# Tuning a nanobody against an Imm61 family immunity protein

The target is an Imm61 family immunity protein from Sinomonas albida, or possibly one domain of it. The binder is a 112-residue nanobody (VHH).

Target sequence: MGPDVFEPDVAAWVGRDGLSVDRDASSGRVVVQDSGGEIRFFLNSLPGGSITVTKSERSGTEQWECDLASTDALNHYFVELCGNSVRLREGLPGRLTFSIRMADIAPHASLRVVPGFENEELRREELTLNGSVVGVFKAWGSDSHWGVKASQYCSVSVKVLMDAYLSGDGAPFGLR

Starting nanobody: EVQLVESGGGLVQAGGSLRLSCVASGIGANLDFMAWYRQPPGNERDWVATIRFNRLIYADSVKGRFTVSRDNAKNTLYLQMNSLEPEDTATYYCWDVQREIWGQGTLVTVSS

Predicted starting complex, target first:
């Protein structure tokens, strides 16, 4: 797996957030990191073509962030991750946010608790959207589902999502 | 293959009301994520309102005056426009956000 897993526009987007897409010298993995290397996101290839994203801070151990079923899911994930920082750097007002509450899940999406990760404090949920697995995301408490968030930003093209982040009013999603 | 056709535009005096319709047709058409935009003469296209899954979202300039609704049985999106002002004069478009399809537009003219 190489840095070309990112679409050129998404790689540029990550750069507008002040991050870089590099190769980690010690592991050979793709890494998305700040200029000081204090925060690093590692892309871990899995059998079957999915990608696990792990995160480390300068002196900390890698922590699981999500599993993404495709490069399309990966590109959506990083557009959303960087999006509000890109807005801020462009001088745009407000933030574009996505609900994490189950009632706001996108149509034709569902979440399934991953076996072995049922504990409220460590729960992981697999998102299916339009019959295809998108990834596995964190869940917390009774109604906090990062898979719901992903169902919303993955329901449109990367172009529509990026355009929304670059619009003054966050259309068509609107600002919070 | 989805098509969107707006209607209901016309001339109206300030303070008046109009209801616009957007009929979606074709295989796969649905109203899950739809938006209204408008383009004033000589200007850029501005967002008006969105119906997104279970939520209605409005631009600040139309809150309290405009209402979006839909009739899924007729595959029709509506925009009820009340207390119209000359600044509301524009061609109004509906947009299927997920399919990235625009209608051809309907002209609304608000006279003083």
């Amino acid at each position: 797996m190489g840095p070309d897993v990112f679409e050129p526009d998404v790689a540029a987007w990550v750069g507008r957030d002040g991050l870089s897409v590099d190769r980690d010298a010690s592991s050979g993995r793709v890494v998305v990191q700040d200029s000081g290397g204090e925060i690093r996101f590692f892309l871990n290839s899995l059998p079957g073509g999915s990608i696990t994203v792990t995160k480390s801070e300068r002196s900390g151990t890698e922590q699981w962030e999500c599993d993404l079923a495709s490069t399309d899911a990966l590109n959506h994930y990083f557009v959303e991750l960087c999006g509000n920082s890109v807005r801020l750097r462009e001088g745009l007002p407000g933030r574009l946010t996505f609900s994490i509450r189950m009632a706001d899940i996108a149509p034709h999406a569902s979440l399934r608790v991953v076996p072995g990760f049922e504990n409220e404090e460590l729960r992981r949920e697999e998102l299916t959207l339009n019959g295809s697995v998108v990834g596995v995301f964190k869940a917390w408490g009774s109604d906090s589902h990062w898979g719901v968030k992903a169902s919303q930003y993955c329901s449109v093209s990367v172009k529509v999502l990026m355009d929304a982040y670059l619009s003054g009013d966050g259309a068509p999603f609107g600002l919070r | 293959e989805v098509q969107l056709v707006e209607s209901g535009g016309g001339l109206v005096q300030a303070g008046g009301s109009l209801r616009l319709s957007c009929v979606a047709s074709g295989i796969g058409a649905n109203l899950d994520f739809m938006a209204w935009y408008r383009q004033p003469p000589g200007n850029e296209r501005d967002w008006v309102a969105t119906i997104r899954f279970n939520r209605l979202i409005y631009a600040d300039s139309v809150k309290g005056r405009f209402t979006v609704s839909r009739d899924n049985a007729k595959n029709t999106l509506y925009l009820q426009m009340n207390s119209l002002e000359p600044e509301d004069t524009a061609t109004y478009y509906c947009w299927d956000v997920q399919r990235e399809i625009w209608g051809q537009g309907t002209l609304v003219t608000v006279s003083s």

The target's site combines helical residues (Ser151, Gln152, Ser155, Val160) with loops that include Ala103 to Pro107, Val156 and Ser157, and Asp169 to Gly174. Numbering is sequential along each chain and follows no antibody scheme.

Every structure and change in binding described here is computed, not measured. Each candidate carries one nanobody mutation and is compared with the current lead, initially the starting design.

## p.Val97Ile

Val97 in CDR3 rests against the target's Pro172. What does an extra methylene do here? Computed binding goes down sharply. No reliable pose emerges, so crowding by the larger side chain is only a possible explanation.

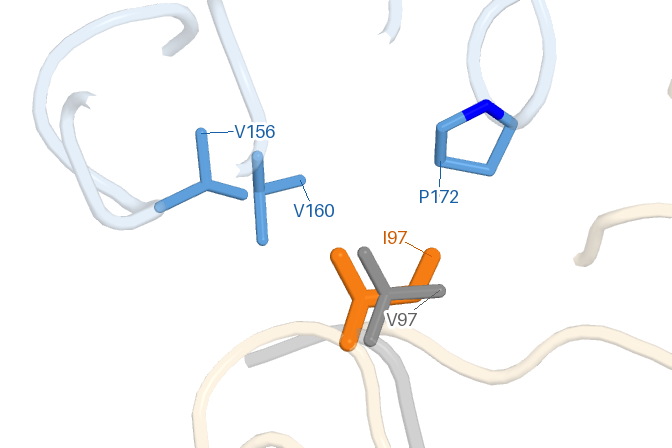
Close-up of p.Val97Ile with target Val156, Val160 and Pro172, showing the old side chain in gray, the new one in orange and the target's residues in blue. Here and below, any dashes link polar atoms that lie close in one sampled model; some don't hold up in repeat predictions, and the text doesn't count them.

## p.Val97Ser

How does small, polar serine fare in place of the valine against target Pro172? The candidate ranks far worse, and its placement is uncertain. A hydroxyl may be poorly suited to such nonpolar surroundings.

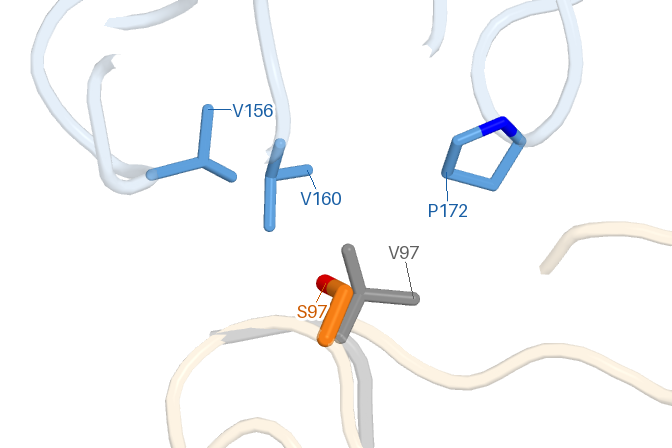
p.Val97Ser laid onto the starting pose, with target Val156, Val160 and Pro172.

## p.Glu100Asp

Glu100 in CDR3 hydrogen-bonds to target Ser157 and lies against Val160. Does the same charge on a shorter side chain make a difference? The mutation is predicted to impair binding. The model settles on no dependable pose, though aspartate may simply lack the reach for Ser157.

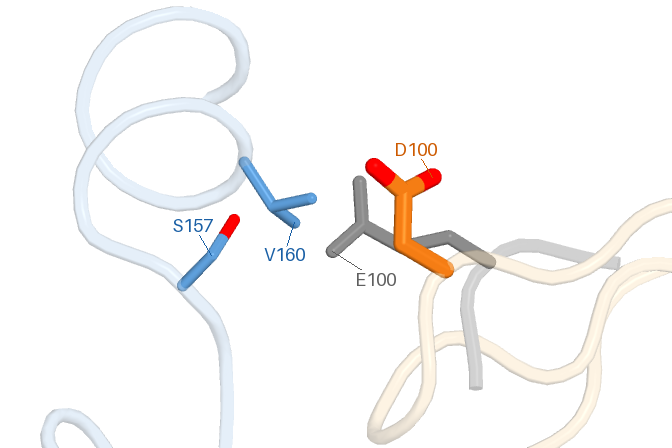
p.Glu100Asp beside target Ser157 and Val160.

## p.Phe53Leu

In CDR2, Phe53 covers target Ala106 and Pro107. What happens when leucine replaces the ring? The candidate underperforms in silico. Its pose is too uncertain to read, but branched leucine may fit this loop less well than a flat ring.

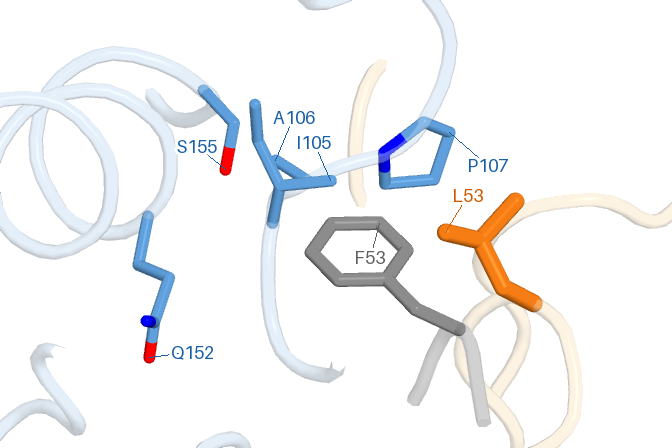
p.Phe53Leu with target Ile105, Ala106, Pro107, Gln152 and Ser155.

## p.Phe53Asn

What if a polar amide takes the ring's place against target Ala106 and Pro107? Computed binding is essentially unchanged, and the lead keeps Phe53.

Asn53 retains the Pro107 contact and hydrogen-bonds to the backbone of target Ile105. The nanobody's Asp32 gains a hydrogen bond to target His108, while its Arg52 loses hold of target Gln152 and Phe173. The gains and losses plausibly cancel.

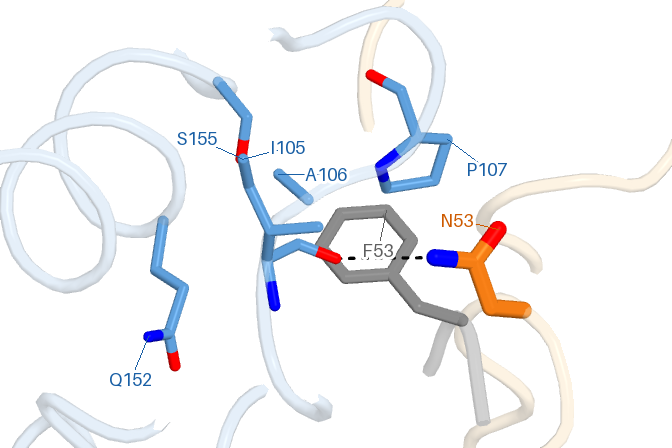
p.Phe53Asn with target Ile105, Ala106, Pro107, Gln152 and Ser155.

## p.Val97Ala

Val97 still sits against target Pro172. What comes of trimming it to a methyl group? Computed binding goes up, and this candidate becomes the current lead.

Ala97 only grazes target Val156 and Val160, but the nanobody's Phe53 now reaches target Gln152. Taken with isoleucine and serine, this suggests that a small, nonpolar residue lets the surrounding interface settle.

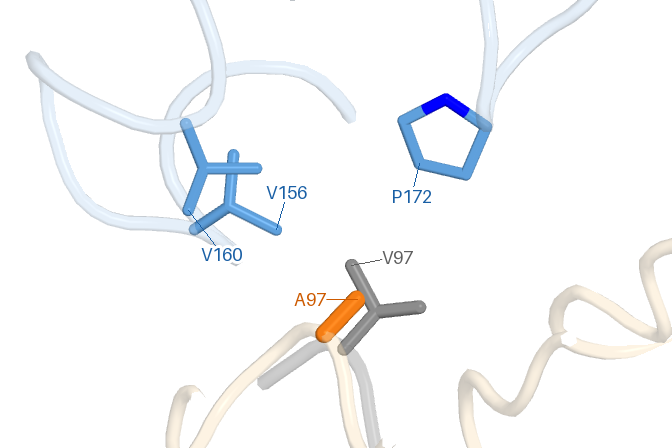
p.Val97Ala with target Val156, Val160 and Pro172.

## p.Arg52Leu

Arg52 in CDR2 hydrogen-bonds to target Gln152 and leans on Phe173. How does leucine, which cannot make that bond, compare? The candidate is predicted to bind more tightly, so Leu52 is carried forward.

The Phe173 contact remains. A hydrocarbon side chain probably suits that ring, and avoiding a partly buried charge may outweigh the lost hydrogen bond.

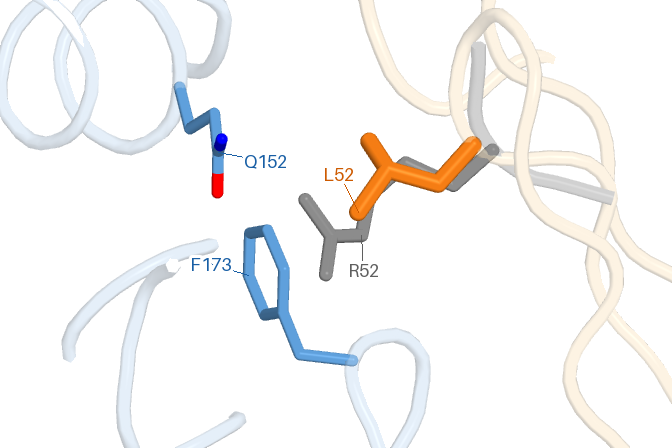
p.Arg52Leu beside target Gln152 and Phe173.

## p.Arg55Gln

Arg55 in CDR2 brushes target Asp104 and Gln152, and in the starting design it lay near the like-charged target Arg176. What does neutral glutamine do here? It outperforms arginine in silico and joins the lead.

Gln55 settles against Asp104, and the nanobody's Phe53 adds a contact with target Ser155. The shorter side chain may fit more closely, and relief of charge repulsion could also contribute.

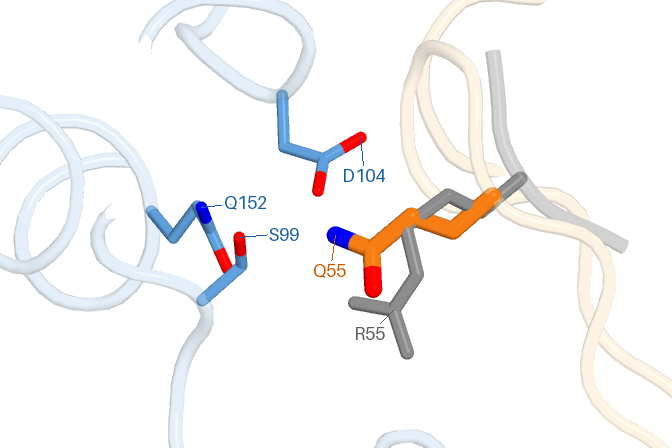
p.Arg55Gln with target Ser99, Asp104 and Gln152.

## p.Phe33Ile

Phe33 in CDR1 contacts target Val156, Pro172 and Phe173. How does the interface respond to the smaller isoleucine? The mutation is predicted to improve binding, and the lead takes it on.

Ile33 only skims target Ser155 and Val156, and the nanobody's Asp32 eases away from target Pro107. Meanwhile, Gln98 in CDR3 regains the hydrogen bond to the Ser155 backbone that it had at the start. Less bulk may let CDR3 seat better.

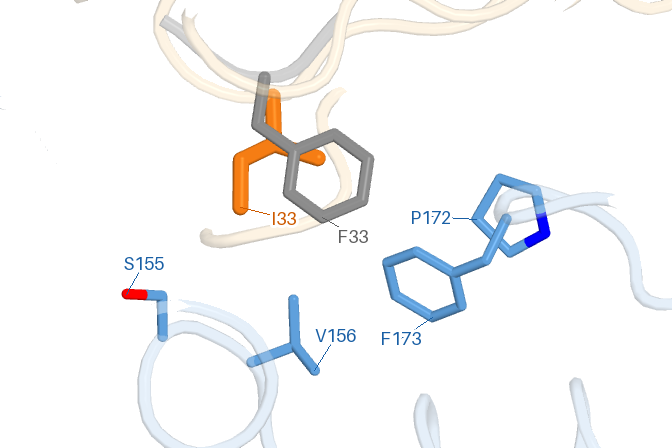
p.Phe33Ile with target Ser155, Val156, Pro172 and Phe173.

## p.Phe53Trp

Phe53 now spans target Ala106, Pro107, Gln152 and Ser155. What does a larger aromatic ring do in that space? The candidate is predicted to bind much more weakly.

Trp53 keeps Ala106, Pro107 and Ser155 but loses Gln152. The nanobody's Gln55 also loses the hydrogen bond it makes to Gln152 in the current lead. The bulky indole seems to disturb that corner of the interface.

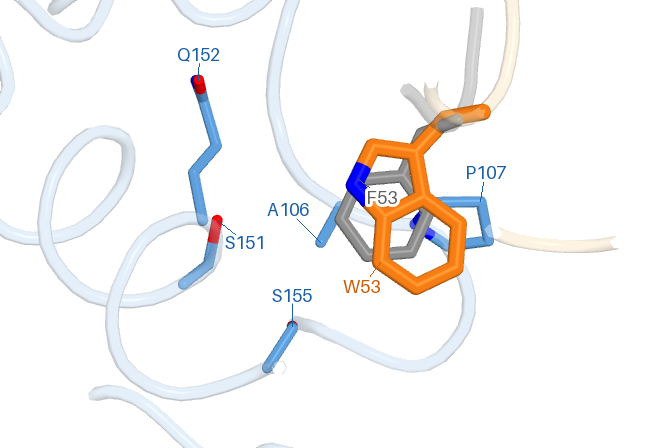
p.Phe53Trp with target Ala106, Pro107, Ser151, Gln152 and Ser155.

## p.Phe53Pro

How does proline compare with the phenylalanine that bridges target Ala106, Pro107, Gln152 and Ser155? Computed binding drops steeply, with no trustworthy pose. Proline has little reach and restricts the backbone, so it may both vacate the surface and distort CDR2.

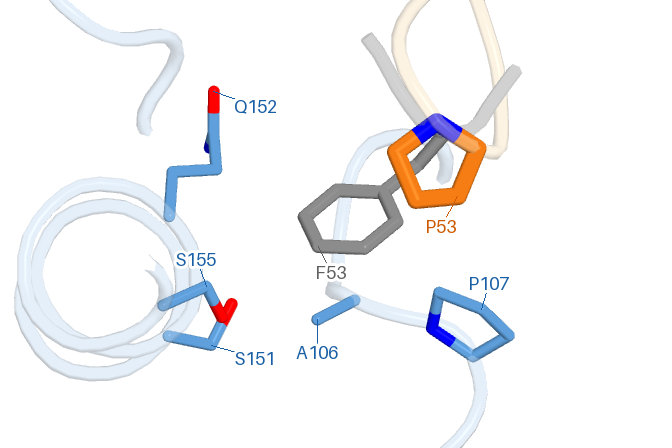
p.Phe53Pro laid onto the lead's pose, with target Ala106, Pro107, Ser151, Gln152 and Ser155.

## p.Thr50Tyr

Thr50 in CDR2 touches target Pro172 and hydrogen-bonds to its backbone. What if the hydroxyl sits on a long aromatic side chain? The candidate ranks much worse and cannot be placed with confidence. Tyrosine is probably too large to reproduce threonine's close approach.

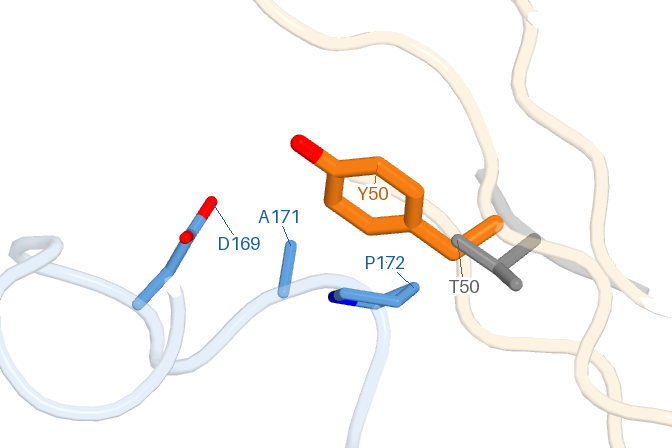
p.Thr50Tyr beside target Asp169, Ala171 and Pro172.

## p.Glu100Asp in the current lead

Glu100 still hydrogen-bonds to target Ser157 and touches Val160, but the nanobody around it has changed. How does aspartate fare now? It is predicted to impair binding severely.

Asp100 keeps Val160 and trades the Ser157 bond for a salt bridge with target Lys159. The nanobody's Ile33 and Ala97 gain contact with target Pro172. In the framework, however, Tyr37 loses target Ala171, and Trp47 loses Pro172 and Gly174. The binder appears to shift at a cost that the salt bridge does not repay.

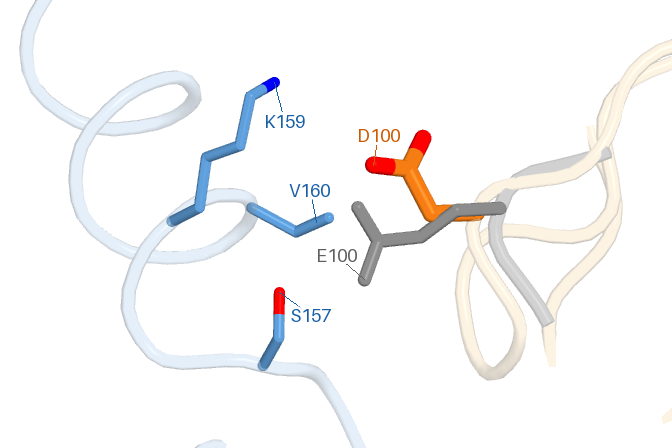
p.Glu100Asp with target Ser157, Lys159 and Val160.

## p.Gln55Arg

Gln55 lies against target Asp104 and hydrogen-bonds to Gln152. What does restoring arginine do, with an acidic residue so close? Computed binding falls a long way.

Arg55 makes only glancing contact with Asp104, the Gln152 bond disappears, and the nanobody's Phe53 loses target Ser155. This mirrors p.Arg55Gln and suggests that the amide's fit matters more than a nearby opposite charge.

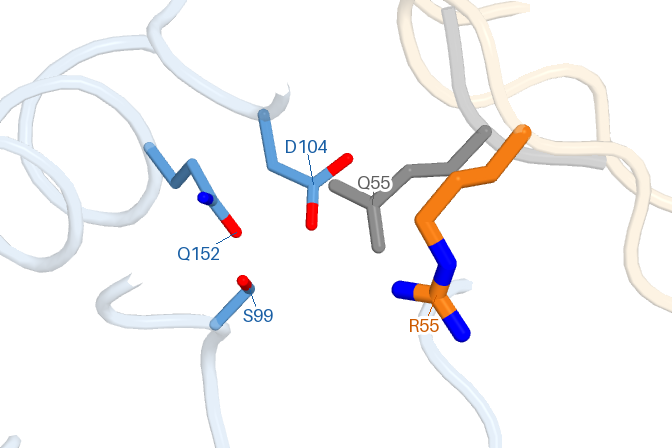
p.Gln55Arg with target Ser99, Asp104 and Gln152.

## p.Asp32Gly

Asp32 in CDR1 has only a faint contact with target Pro107. What follows from removing its side chain? The candidate underperforms badly in silico.

Gly32 makes no lasting contact with the target. So small a loss of contact does not explain the result, though glycine's flexibility might loosen CDR1.

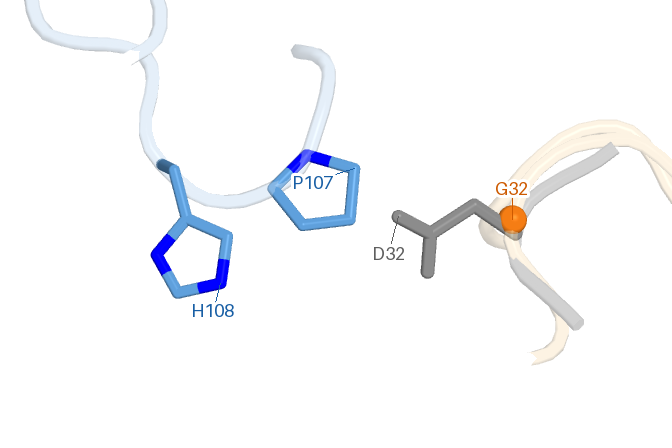
p.Asp32Gly beside target Pro107 and His108.

## p.Phe53Leu in the current lead

With Phe53 touching target Gln152 and Ser155 as well as Ala106 and Pro107, how does leucine compare this time? The candidate is predicted to bind far more weakly.

Leu53 holds on to Ala106, Pro107 and Gln152 but misses Ser155. It may cover the surface less fully than the ring, while lacking the backbone hydrogen bond that asparagine offered earlier.

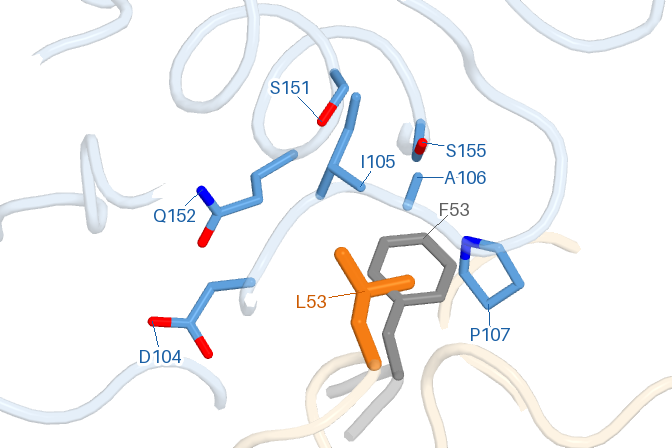
p.Phe53Leu with target Asp104 to Pro107, Ser151, Gln152 and Ser155.

## p.Gln98His

Gln98 in CDR3 hydrogen-bonds to the backbone of target Ser155. What changes with histidine, another hydrogen-bond donor? The candidate ranks worse. His98 makes the same bond, so the contacts leave the decline unexplained.

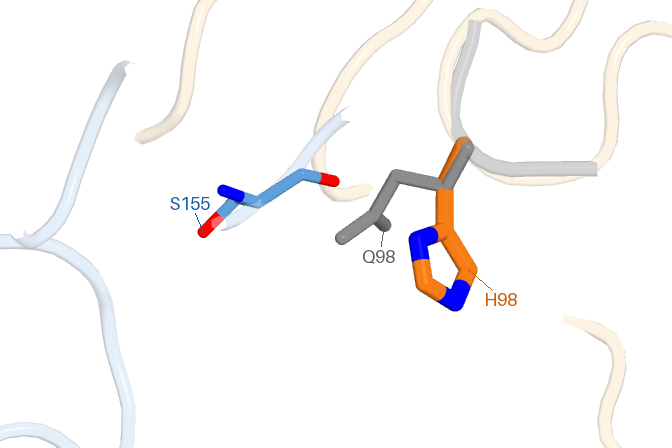
p.Gln98His beside target Ser155.

## p.Ile57Phe

Ile57 in CDR2 rests on target Phe173. What happens when ring meets ring? Computed binding goes down.

Phe57 keeps the Phe173 contact, but the framework's Tyr37 loses target Ala171. The extra bulk may nudge the nanobody away from that part of the loop.

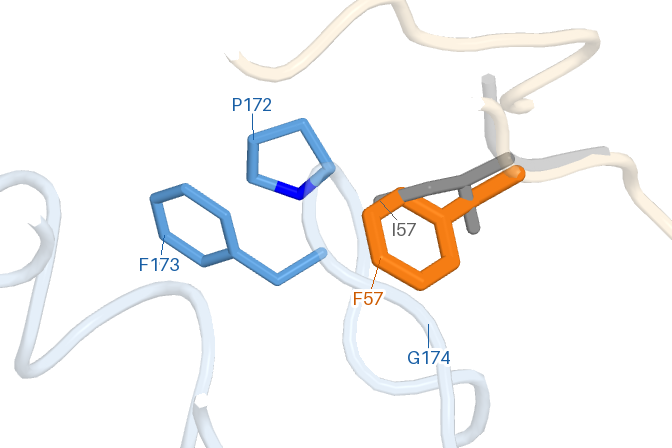
p.Ile57Phe with target Pro172, Phe173 and Gly174.

## The resulting design

The best design overall is p.Phe33Ile/p.Arg52Leu/p.Arg55Gln/p.Val97Ala. It ranks far better than the starting nanobody, and its interface is predicted with confidence.

Final nanobody: EVQLVESGGGLVQAGGSLRLSCVASGIGANLDIMAWYRQPPGNERDWVATILFNQLIYADSVKGRFTVSRDNAKNTLYLQMNSLEPEDTATYYCWDAQREIWGQGTLVTVSS

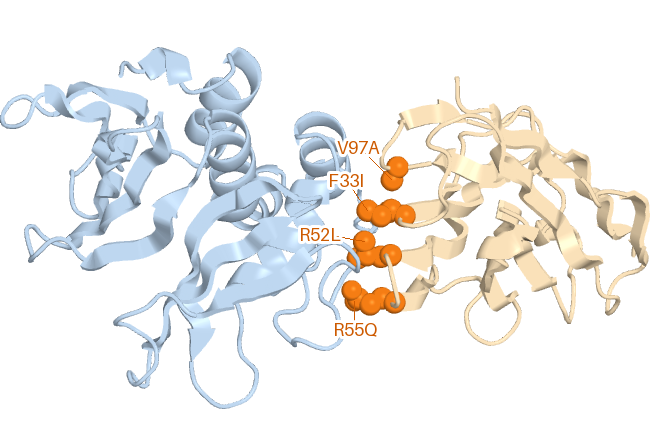
The whole final complex, with the target in pale blue, the nanobody in pale orange and side chains that differ from the start as orange spheres.

## What this target wants from a binder

The predictions favor close, mostly nonpolar cover for the target's loop from Asp169 to Gly174. The nanobody's Tyr37, Trp47 and Trp95 supply much of it, with Trp95 also reaching target Val160, although none of these was mutated. Leucine at 52 and isoleucine at 57 suit target Phe173, and compact threonine at 50 bonds to the Pro172 backbone.

Between target Pro107 and the helix bearing Gln152 and Ser155, the predictions favor phenylalanine at binder position 53. Only asparagine matched it, and only in the starting design. Nearby, position 55 does better with neutral glutamine, which touches target Asp104 and bonds to Gln152. In CDR3, the favored residues are glutamine at 98 for the Ser155 backbone and glutamate at 100, long enough to reach Ser157.

Binder positions 33 and 97 do better with less bulk, as isoleucine and alanine, even though both then have little contact with the target. Asp32 is likewise worth keeping despite its light touch.

The predictions argue against added bulk at 50, 53, 57 and 97, serine at 97, arginine at 52 or 55, leucine or proline at 53, glycine at 32, histidine at 98 and aspartate at 100. They favor side chains that let the whole interface seat well, even at the price of a local contact.